Engineer: What are we starting from, and how does it sit?

The target is a nucleoside deaminase from Terrabacter, possibly one domain of it: MTVKPSAGSDSDRDMLAVALDEARAGLAEGGIPIGGALFAADGTLLGRGRNRRVQEDDPSIHGETDAFRKAGRQRSYRGTTMVTTLSPCWYCSGLIRQFGISRLVIGESRTFTGGHDWLADDAGVEVVLLDDPDCVRMMTDFIAARPDLWNEDIGVD

The starting design is a 65-residue minibinder: DDDEVEERYERQLRQARRQLRRFRRWYRRKGPSPKHRFYQWLVERGFELFIRSTERYLRRRRRRR

The predicted pose of the binder on its target:
Amino acid sequence: MTVKPSAGSDSDRDMLAVALDEARAGLAEGGIPIGGALFAADGTLLGRGRNRRVQEDDPSIHGETDAFRKAGRQRSYRGTTMVTTLSPCWYCSGLIRQFGISRLVIGESRTFTGGHDWLADDAGVEVVLLDDPDCVRMMTDFIAARPDLWNEDIGVD
Amino acid sequence: DDDEVEERYERQLRQARRQLRRFRRWYRRKGPSPKHRFYQWLVERGFELFIRSTERYLRRRRRRR
């Protein structure tokens, strides 16, 4: 199936604001402006992070993996929400699947479409695609300014 | 459309396989450390789940044709 944009809840948009703040901080550092955060079922922030390919010279550190690491060990990820400013790539989608993260809130999937349809279909993840104009504008501007860096991160030659 | 979805998954599968090979080369160059071992496992596991699931989906679609 293909997940359609929706307005989401006020809570979903509050969570996206946290991820967007991380993305903006990453951009200010000269990095790729993608942020993420992991929230418990009761809304508690467990961890937040951002793409650090540039800052740490490490292609493994996306907003999702950074947020996941910063959250520390959890006994269970059931009921948690991963929020990200951009549709998660293949291995970040696999991370969500592996640990049984229940919900995925995505700022946008216009500039990149990763594995969120697969997560909805295969893993039963509740996917909310907000199609947030601030997220879209930020990535569009970044790709226009730094196309080689973006292509490197998504594995395009 | 089912054909469009199938083409997207085929494209995504090729991209994921290429990226996994690039990550494996990168990890071999860095050598072992606790931080790199954690991210390496996470990345490789995530790719494996996506790739294997997508391969199964595409096999089922081809068998029904």

Analyst: Every structure and binding change here is a computed prediction, not an observation. The binder lays two helices against the target. On the first, Gln12, Gln15 and Ala16 rest on target Trp90, while Phe23 meets target Pro59, Ser60 and Tyr91. On the second, Tyr39 and Leu42 lie around target Thr65, Val43 and Phe47 meet target Tyr91, and Phe50 touches target Trp90 and Trp118. Each step mutates the incumbent, the best design so far.

Engineer: What do Gln15Asn, Arg18Ala and Phe23Trp do together?

Analyst: Predicted affinity is much lower. Asn15 keeps touching target Trp90 and adds a hydrogen bond, and Ala18 gives up only a marginal contact. Trp23 retains target Pro59 but loses Ser60 and Tyr91. That lost packing may matter, but no mutation is isolated.

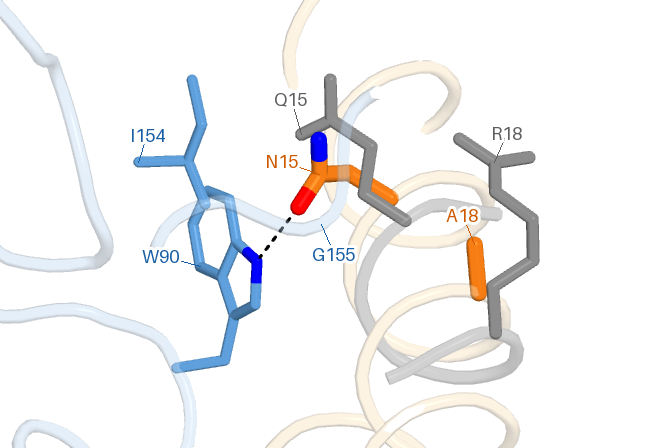
Gln15Asn and Arg18Ala near target Trp90, Ile154 and Gly155, with old side chains gray, new ones orange and target residues blue. In every panel, a dashed line is a polar contact in that particular model; a bond that most other predictions lack is treated as absent in the text.

Engineer: How about Gln12Glu, Leu42Tyr and Ser53Thr?

Analyst: That design ranks far lower. It has no reliable predicted placement, so there are no new contacts to read. Leu42 sits among target Thr65, Phe68, Leu95 and Phe99, where a larger, polar-tipped tyrosine might fit badly, but that is only a guess.

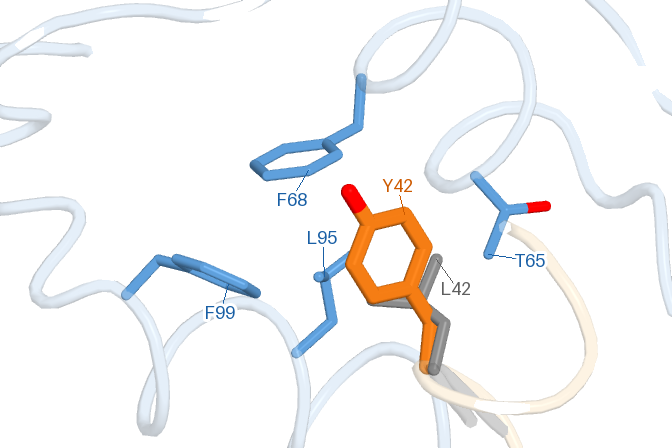
Leu42Tyr with target Thr65, Phe68, Leu95 and Phe99.

Engineer: And Phe38Val alone?

Analyst: It is predicted to weaken binding. The phenylalanine on the second helix lies against target Phe68 and Arg69, whereas valine only grazes Arg69. The shorter side chain probably lacks the reach.

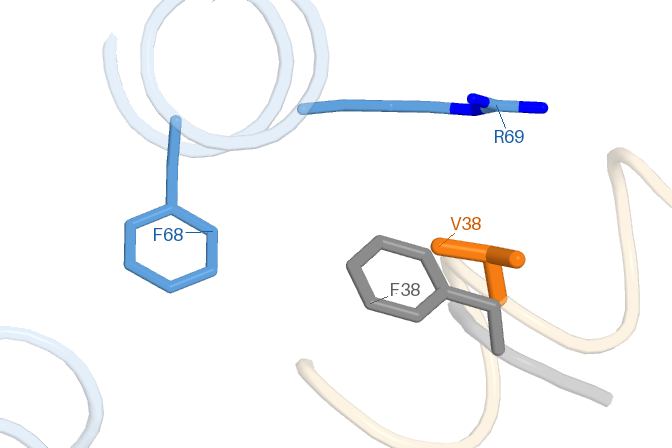
Phe38Val beside target Phe68 and Arg69.

Engineer: What happens with Tyr9Lys, Gln19Lys and Phe47Ile?

Analyst: They make a poorer predicted binder. Lys9 loses tyrosine's faint contacts. Lys19 leaves target Gly155 for Tyr91 and the Asp153 backbone, and Ile47 keeps phenylalanine's partners. Nearby, binder Phe23 loses target Tyr91 and binder Tyr27 loses its hydrogen bond to target Ser60, so the cost may be indirect.

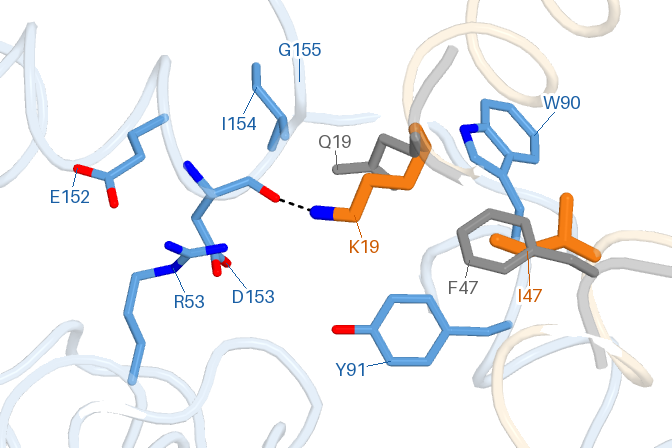
Gln19Lys and Phe47Ile around target Trp90, Tyr91, Asp153 and Gly155.

Engineer: What does Val43Ile do?

Analyst: It is predicted to be strongly deleterious. Isoleucine touches target Ser60 and Tyr91 just as valine does, but binder Phe23 comes off target Pro59 and Tyr91, and Tyr27 loses its hydrogen bond. One extra carbon seems enough to unsettle the neighbors.

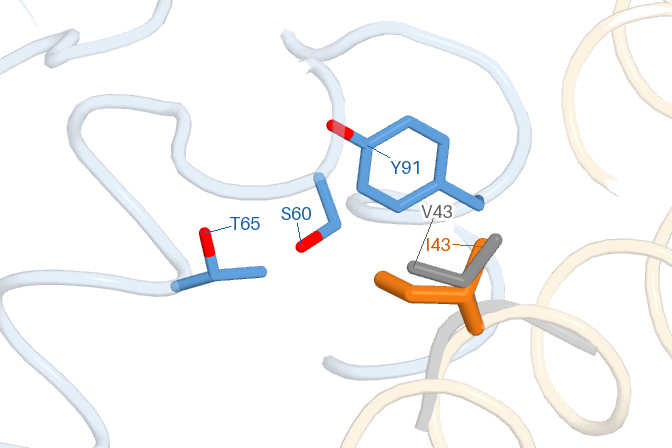
Val43Ile with target Ser60, Thr65 and Tyr91.

Engineer: And Gln15Leu?

Analyst: Predicted affinity is about unchanged. Glutamine rests on target Trp90, while leucine only brushes Trp90 and Val156. That packing apparently contributes little.

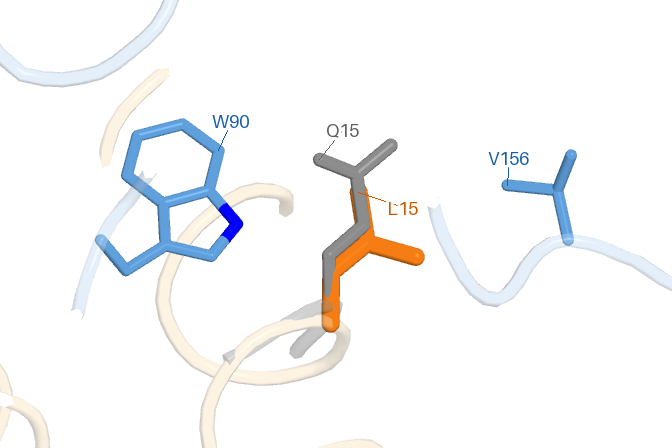
Gln15Leu near target Trp90 and Val156.

Engineer: How do Arg18Glu, Arg22Gln and Leu49Ile fare?

Analyst: The set is predicted to be neutral. Glu18 has no lasting contact, and Gln22 gives up arginine's salt bridge to target Asp157 and hydrogen bond to Gly155. Ile49 keeps target Gly94 and trades Gln98 for Arg97. Those polar links may be dispensable, or their loss offset.

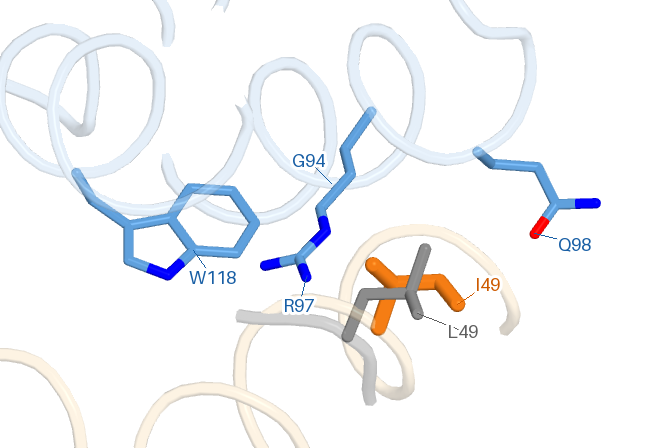
Leu49Ile among target Gly94, Arg97, Gln98 and Trp118.

Engineer: What about Gln12His, Leu49Val and Tyr57Ser?

Analyst: This design ranks higher and becomes the incumbent. His12 stays on target Trp90, though glutamine's hydrogen bond to the Gly114 backbone goes. Val49 adds target Arg97 to Gly94 and Gln98. Ser57 hydrogen-bonds to target Asp122, where tyrosine had no lasting contact. Compact side chains may suit this stretch, but the three share the credit.

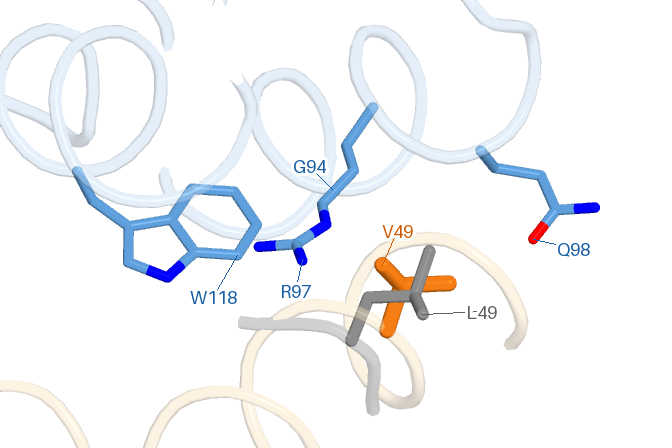
Leu49Val among target Gly94, Arg97, Gln98 and Trp118.

Engineer: On that background, what does Arg45Leu do?

Analyst: It is predicted to strengthen binding, and it is carried forward. Arginine touches and hydrogen-bonds to target Gln98. Leucine gives up the hydrogen bond but nestles against Leu95, Gln98 and Phe99. Covering that largely nonpolar patch is probably worth more than the polar link.

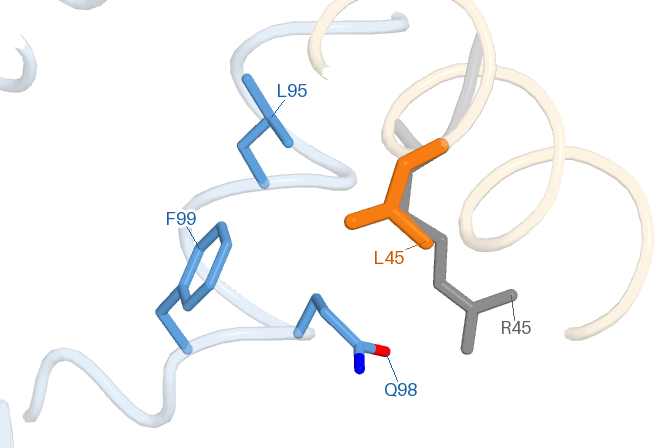
Arg45Leu against target Leu95, Gln98 and Phe99.

Engineer: And Gln15Asn, Arg22Tyr and Leu45Trp?

Analyst: Predicted affinity is lower. Asn15 hardly reaches target Trp90, and Tyr22 exchanges target Gly155 and the Asp157 salt bridge for Pro59. Trp45 keeps target Gln98 and Phe99 but misses Leu95. Its broad ring may fit less well than leucine, though the other mutations could contribute.

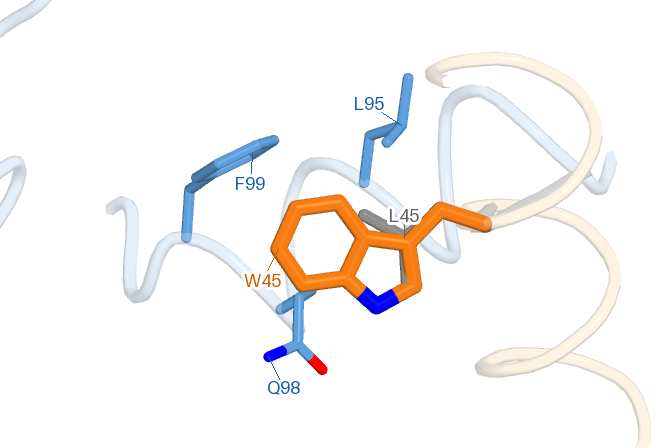
Leu45Trp against target Leu95, Gln98 and Phe99.

Engineer: What comes of Ala16Met, Tyr39Arg and Leu42Ile?

Analyst: A much poorer predicted binder. Met16 stays on target Trp90. Arg39 forms salt bridges with target Glu56 and Asp58, but loses tyrosine's packing on Ser60, Thr65 and Arg69 and brings positive charge close to Arg69. Ile42 keeps only target Leu95, dropping Phe68 and Phe99. Repulsion and thinner packing are both plausible causes.

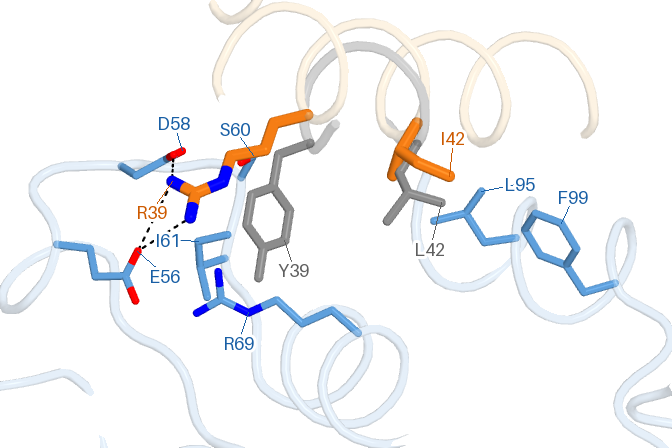
Tyr39Arg and Leu42Ile with target Glu56, Asp58, Arg69, Leu95 and Phe99.

Engineer: What does Tyr39Gly do?

Analyst: It ranks about level, so the incumbent stays. Tyrosine spans target Ser60, Ile61, Thr65 and Arg69, while glycine merely grazes Ser60. The contacts don't explain why losing so much costs so little.

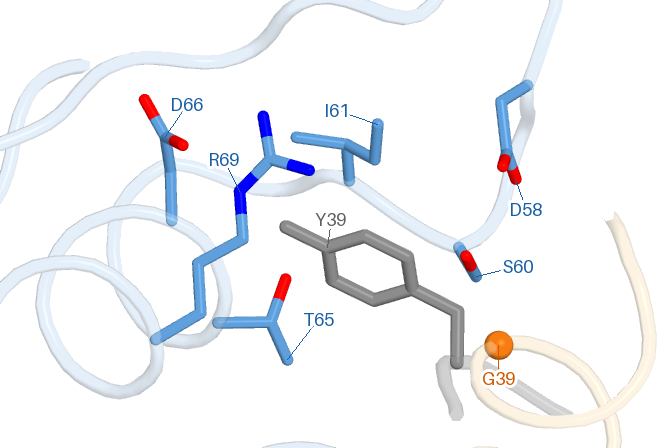
Tyr39Gly near target Ser60, Ile61, Thr65 and Arg69.

Engineer: And His36Arg?

Analyst: It is predicted to be neutral. Histidine only skims target Asp58, and arginine finds no lasting partner. An opposite charge nearby does not guarantee a salt bridge.

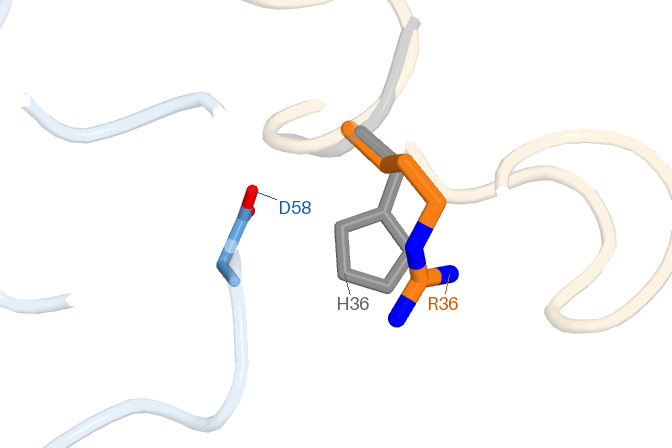
His36Arg near target Asp58.

Engineer: How about Phe23Trp, Phe38Trp and Phe50Asn?

Analyst: Predicted affinity stays about the same. Trp23 loses target Tyr91, while Trp38 adds target Phe68 to Arg69. Asn50 keeps target Trp118 and replaces packing on Trp90 with a hydrogen bond to its backbone. Gains and losses may cancel. It also shows that Trp23 need not always bring the large drop of the first step.

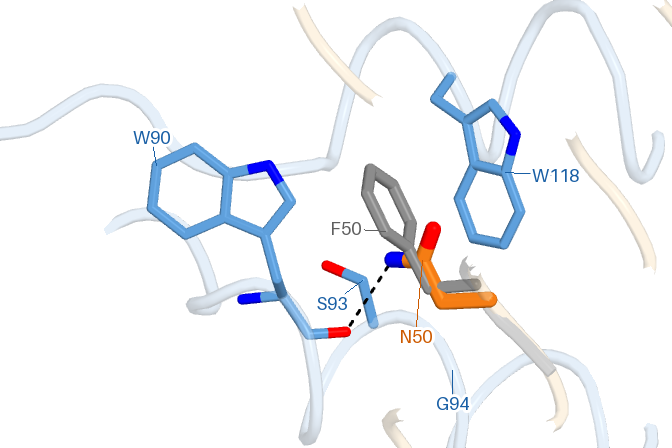
Phe50Asn with target Trp90, Ser93, Gly94 and Trp118.

Engineer: What about Tyr39Gln?

Analyst: It is predicted to weaken binding. Glutamine swaps tyrosine's broad packing for a hydrogen bond to target Ser60. Binder Phe38, Leu42 and Leu45 also lose target Arg69, Phe68 and Phe99 respectively, suggesting that the second helix sits less snugly.

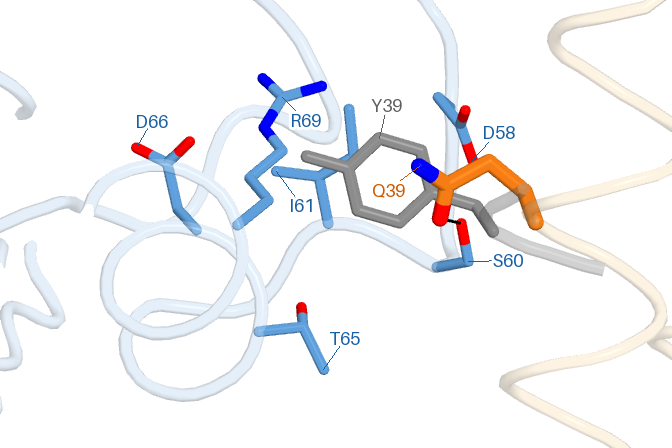
Tyr39Gln near target Ser60, Ile61, Thr65 and Arg69.

Engineer: And Tyr39His?

Analyst: It ranks lower than the incumbent. Histidine makes only glancing contact with target Ser60 and Arg69, and binder Phe38 again loses Arg69. Since glycine is tolerated, losing tyrosine's packing cannot be the whole reason. These polar replacements may disturb their neighbor without supplying enough in return.

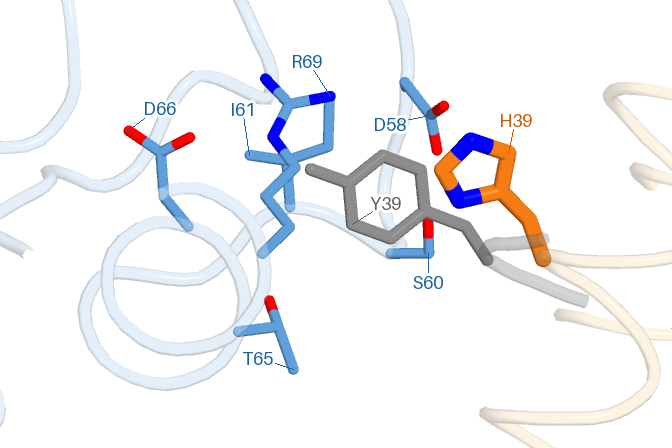
Tyr39His near target Ser60, Ile61, Thr65 and Arg69.

Engineer: What do Gln15Glu, Leu42Val and Leu45Asn do?

Analyst: They are predicted to be deleterious. Glu15 only brushes target Trp90 and Ile154. Val42 keeps just target Leu95, and Asn45 scarcely reaches target Gln98. Both positions let go of Phe99, so reduced nonpolar cover is a likely cause, though neither is isolated.

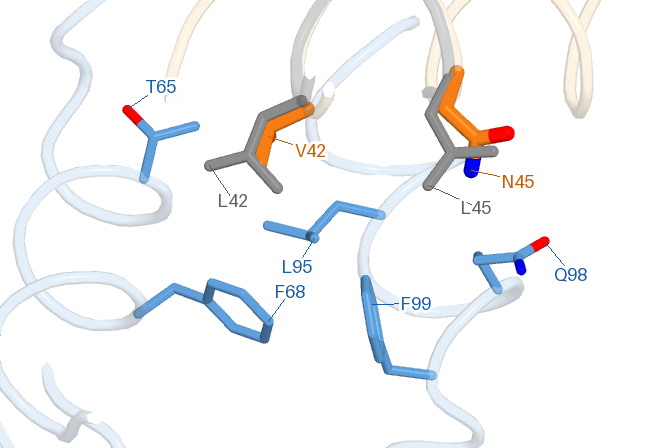
Leu42Val and Leu45Asn with target Phe68, Leu95, Gln98 and Phe99.

Engineer: How does Val43Tyr fare?

Analyst: Predicted affinity is lower. Tyrosine adds target Pro59 to Ser60 and Tyr91, yet binder Phe23 loses Tyr91 and Tyr27 loses its hydrogen bond, as with isoleucine. Both larger residues seem to crowd this spot, although size alone doesn't explain why isoleucine fares worse.

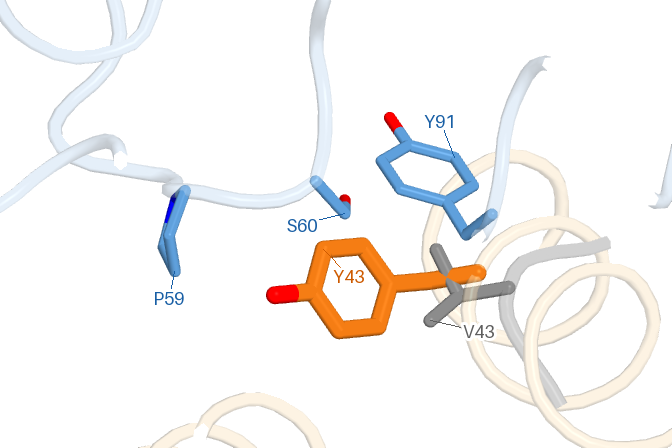
Val43Tyr against target Pro59, Ser60 and Tyr91.

Engineer: And Phe23Tyr, Tyr39Gly, Ser53Gly and Thr54Val?

Analyst: They give a better predicted binder, the new incumbent. Tyr23 loses target Ser60 but keeps Pro59 and Tyr91, and adds a hydrogen bond to the Pro59 backbone. Gly39 again sheds tyrosine's packing, and Gly53 loosens its contact with target Trp118. Val54 packs against Trp118, where threonine hydrogen-bonds. Tyr39Gly is neutral alone, so the new hydrogen bond and nonpolar contact are plausible contributors, but neither is tested separately.

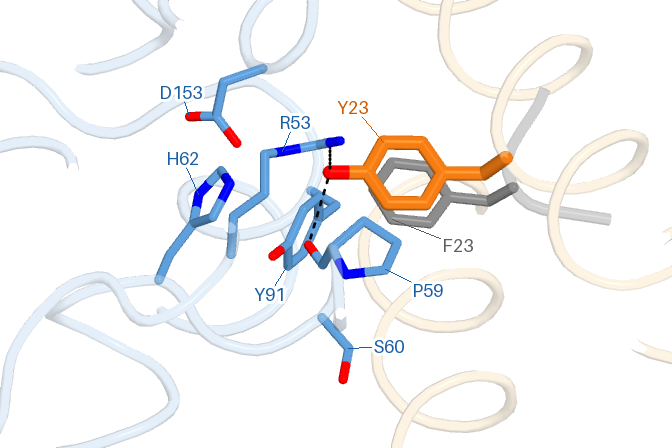
Phe23Tyr with target Pro59, Ser60 and Tyr91.

Engineer: Which design comes out best overall?

Analyst: That one, carrying Gln12His, Phe23Tyr, Tyr39Gly, Arg45Leu, Leu49Val, Ser53Gly, Thr54Val and Tyr57Ser. It ranks far higher than the start, and its interface is predicted with confidence.

Its sequence is: DDDEVEERYERHLRQARRQLRRYRRWYRRKGPSPKHRFGQWLVELGFEVFIRGVERSLRRRRRRR

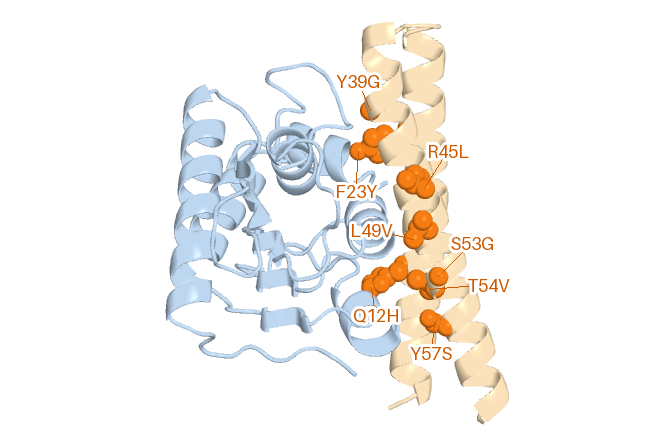
The whole final complex, with the target pale blue, the binder pale orange and side chains that differ from the start as orange spheres.

Engineer: So what does this target want from a binder?

Analyst: The predictions favor well-fitted nonpolar packing. Target Leu95 and Phe99 suit leucines at binder positions 42 and 45, with the clearest evidence at 45. Target Ser60 and Tyr91 suit a small valine at 43, beside an aromatic at 23 that reaches both Pro59 and Tyr91. Position 38 favors a large ring over valine against target Arg69.

In the best design, binder His12, Ala16, Phe47 and Phe50 surround target Trp90, Val49 lies on target Gly94, and Phe50 and Val54 cover target Trp118. At the edges, binder Arg8 pairs with target Asp117, and binder Arg60 and Arg61 with target Asp122. None of these is tested alone.

The predictions argue against enlarging 43, shrinking 38, or putting glutamine or histidine at 39, where tyrosine or glycine serves. Arginine at 39 and replacements for either leucine are also suspect, though they appear only in combinations. Above all, they disfavor gaining a contact at one position while neighboring side chains lose theirs on target Tyr91 or Arg69.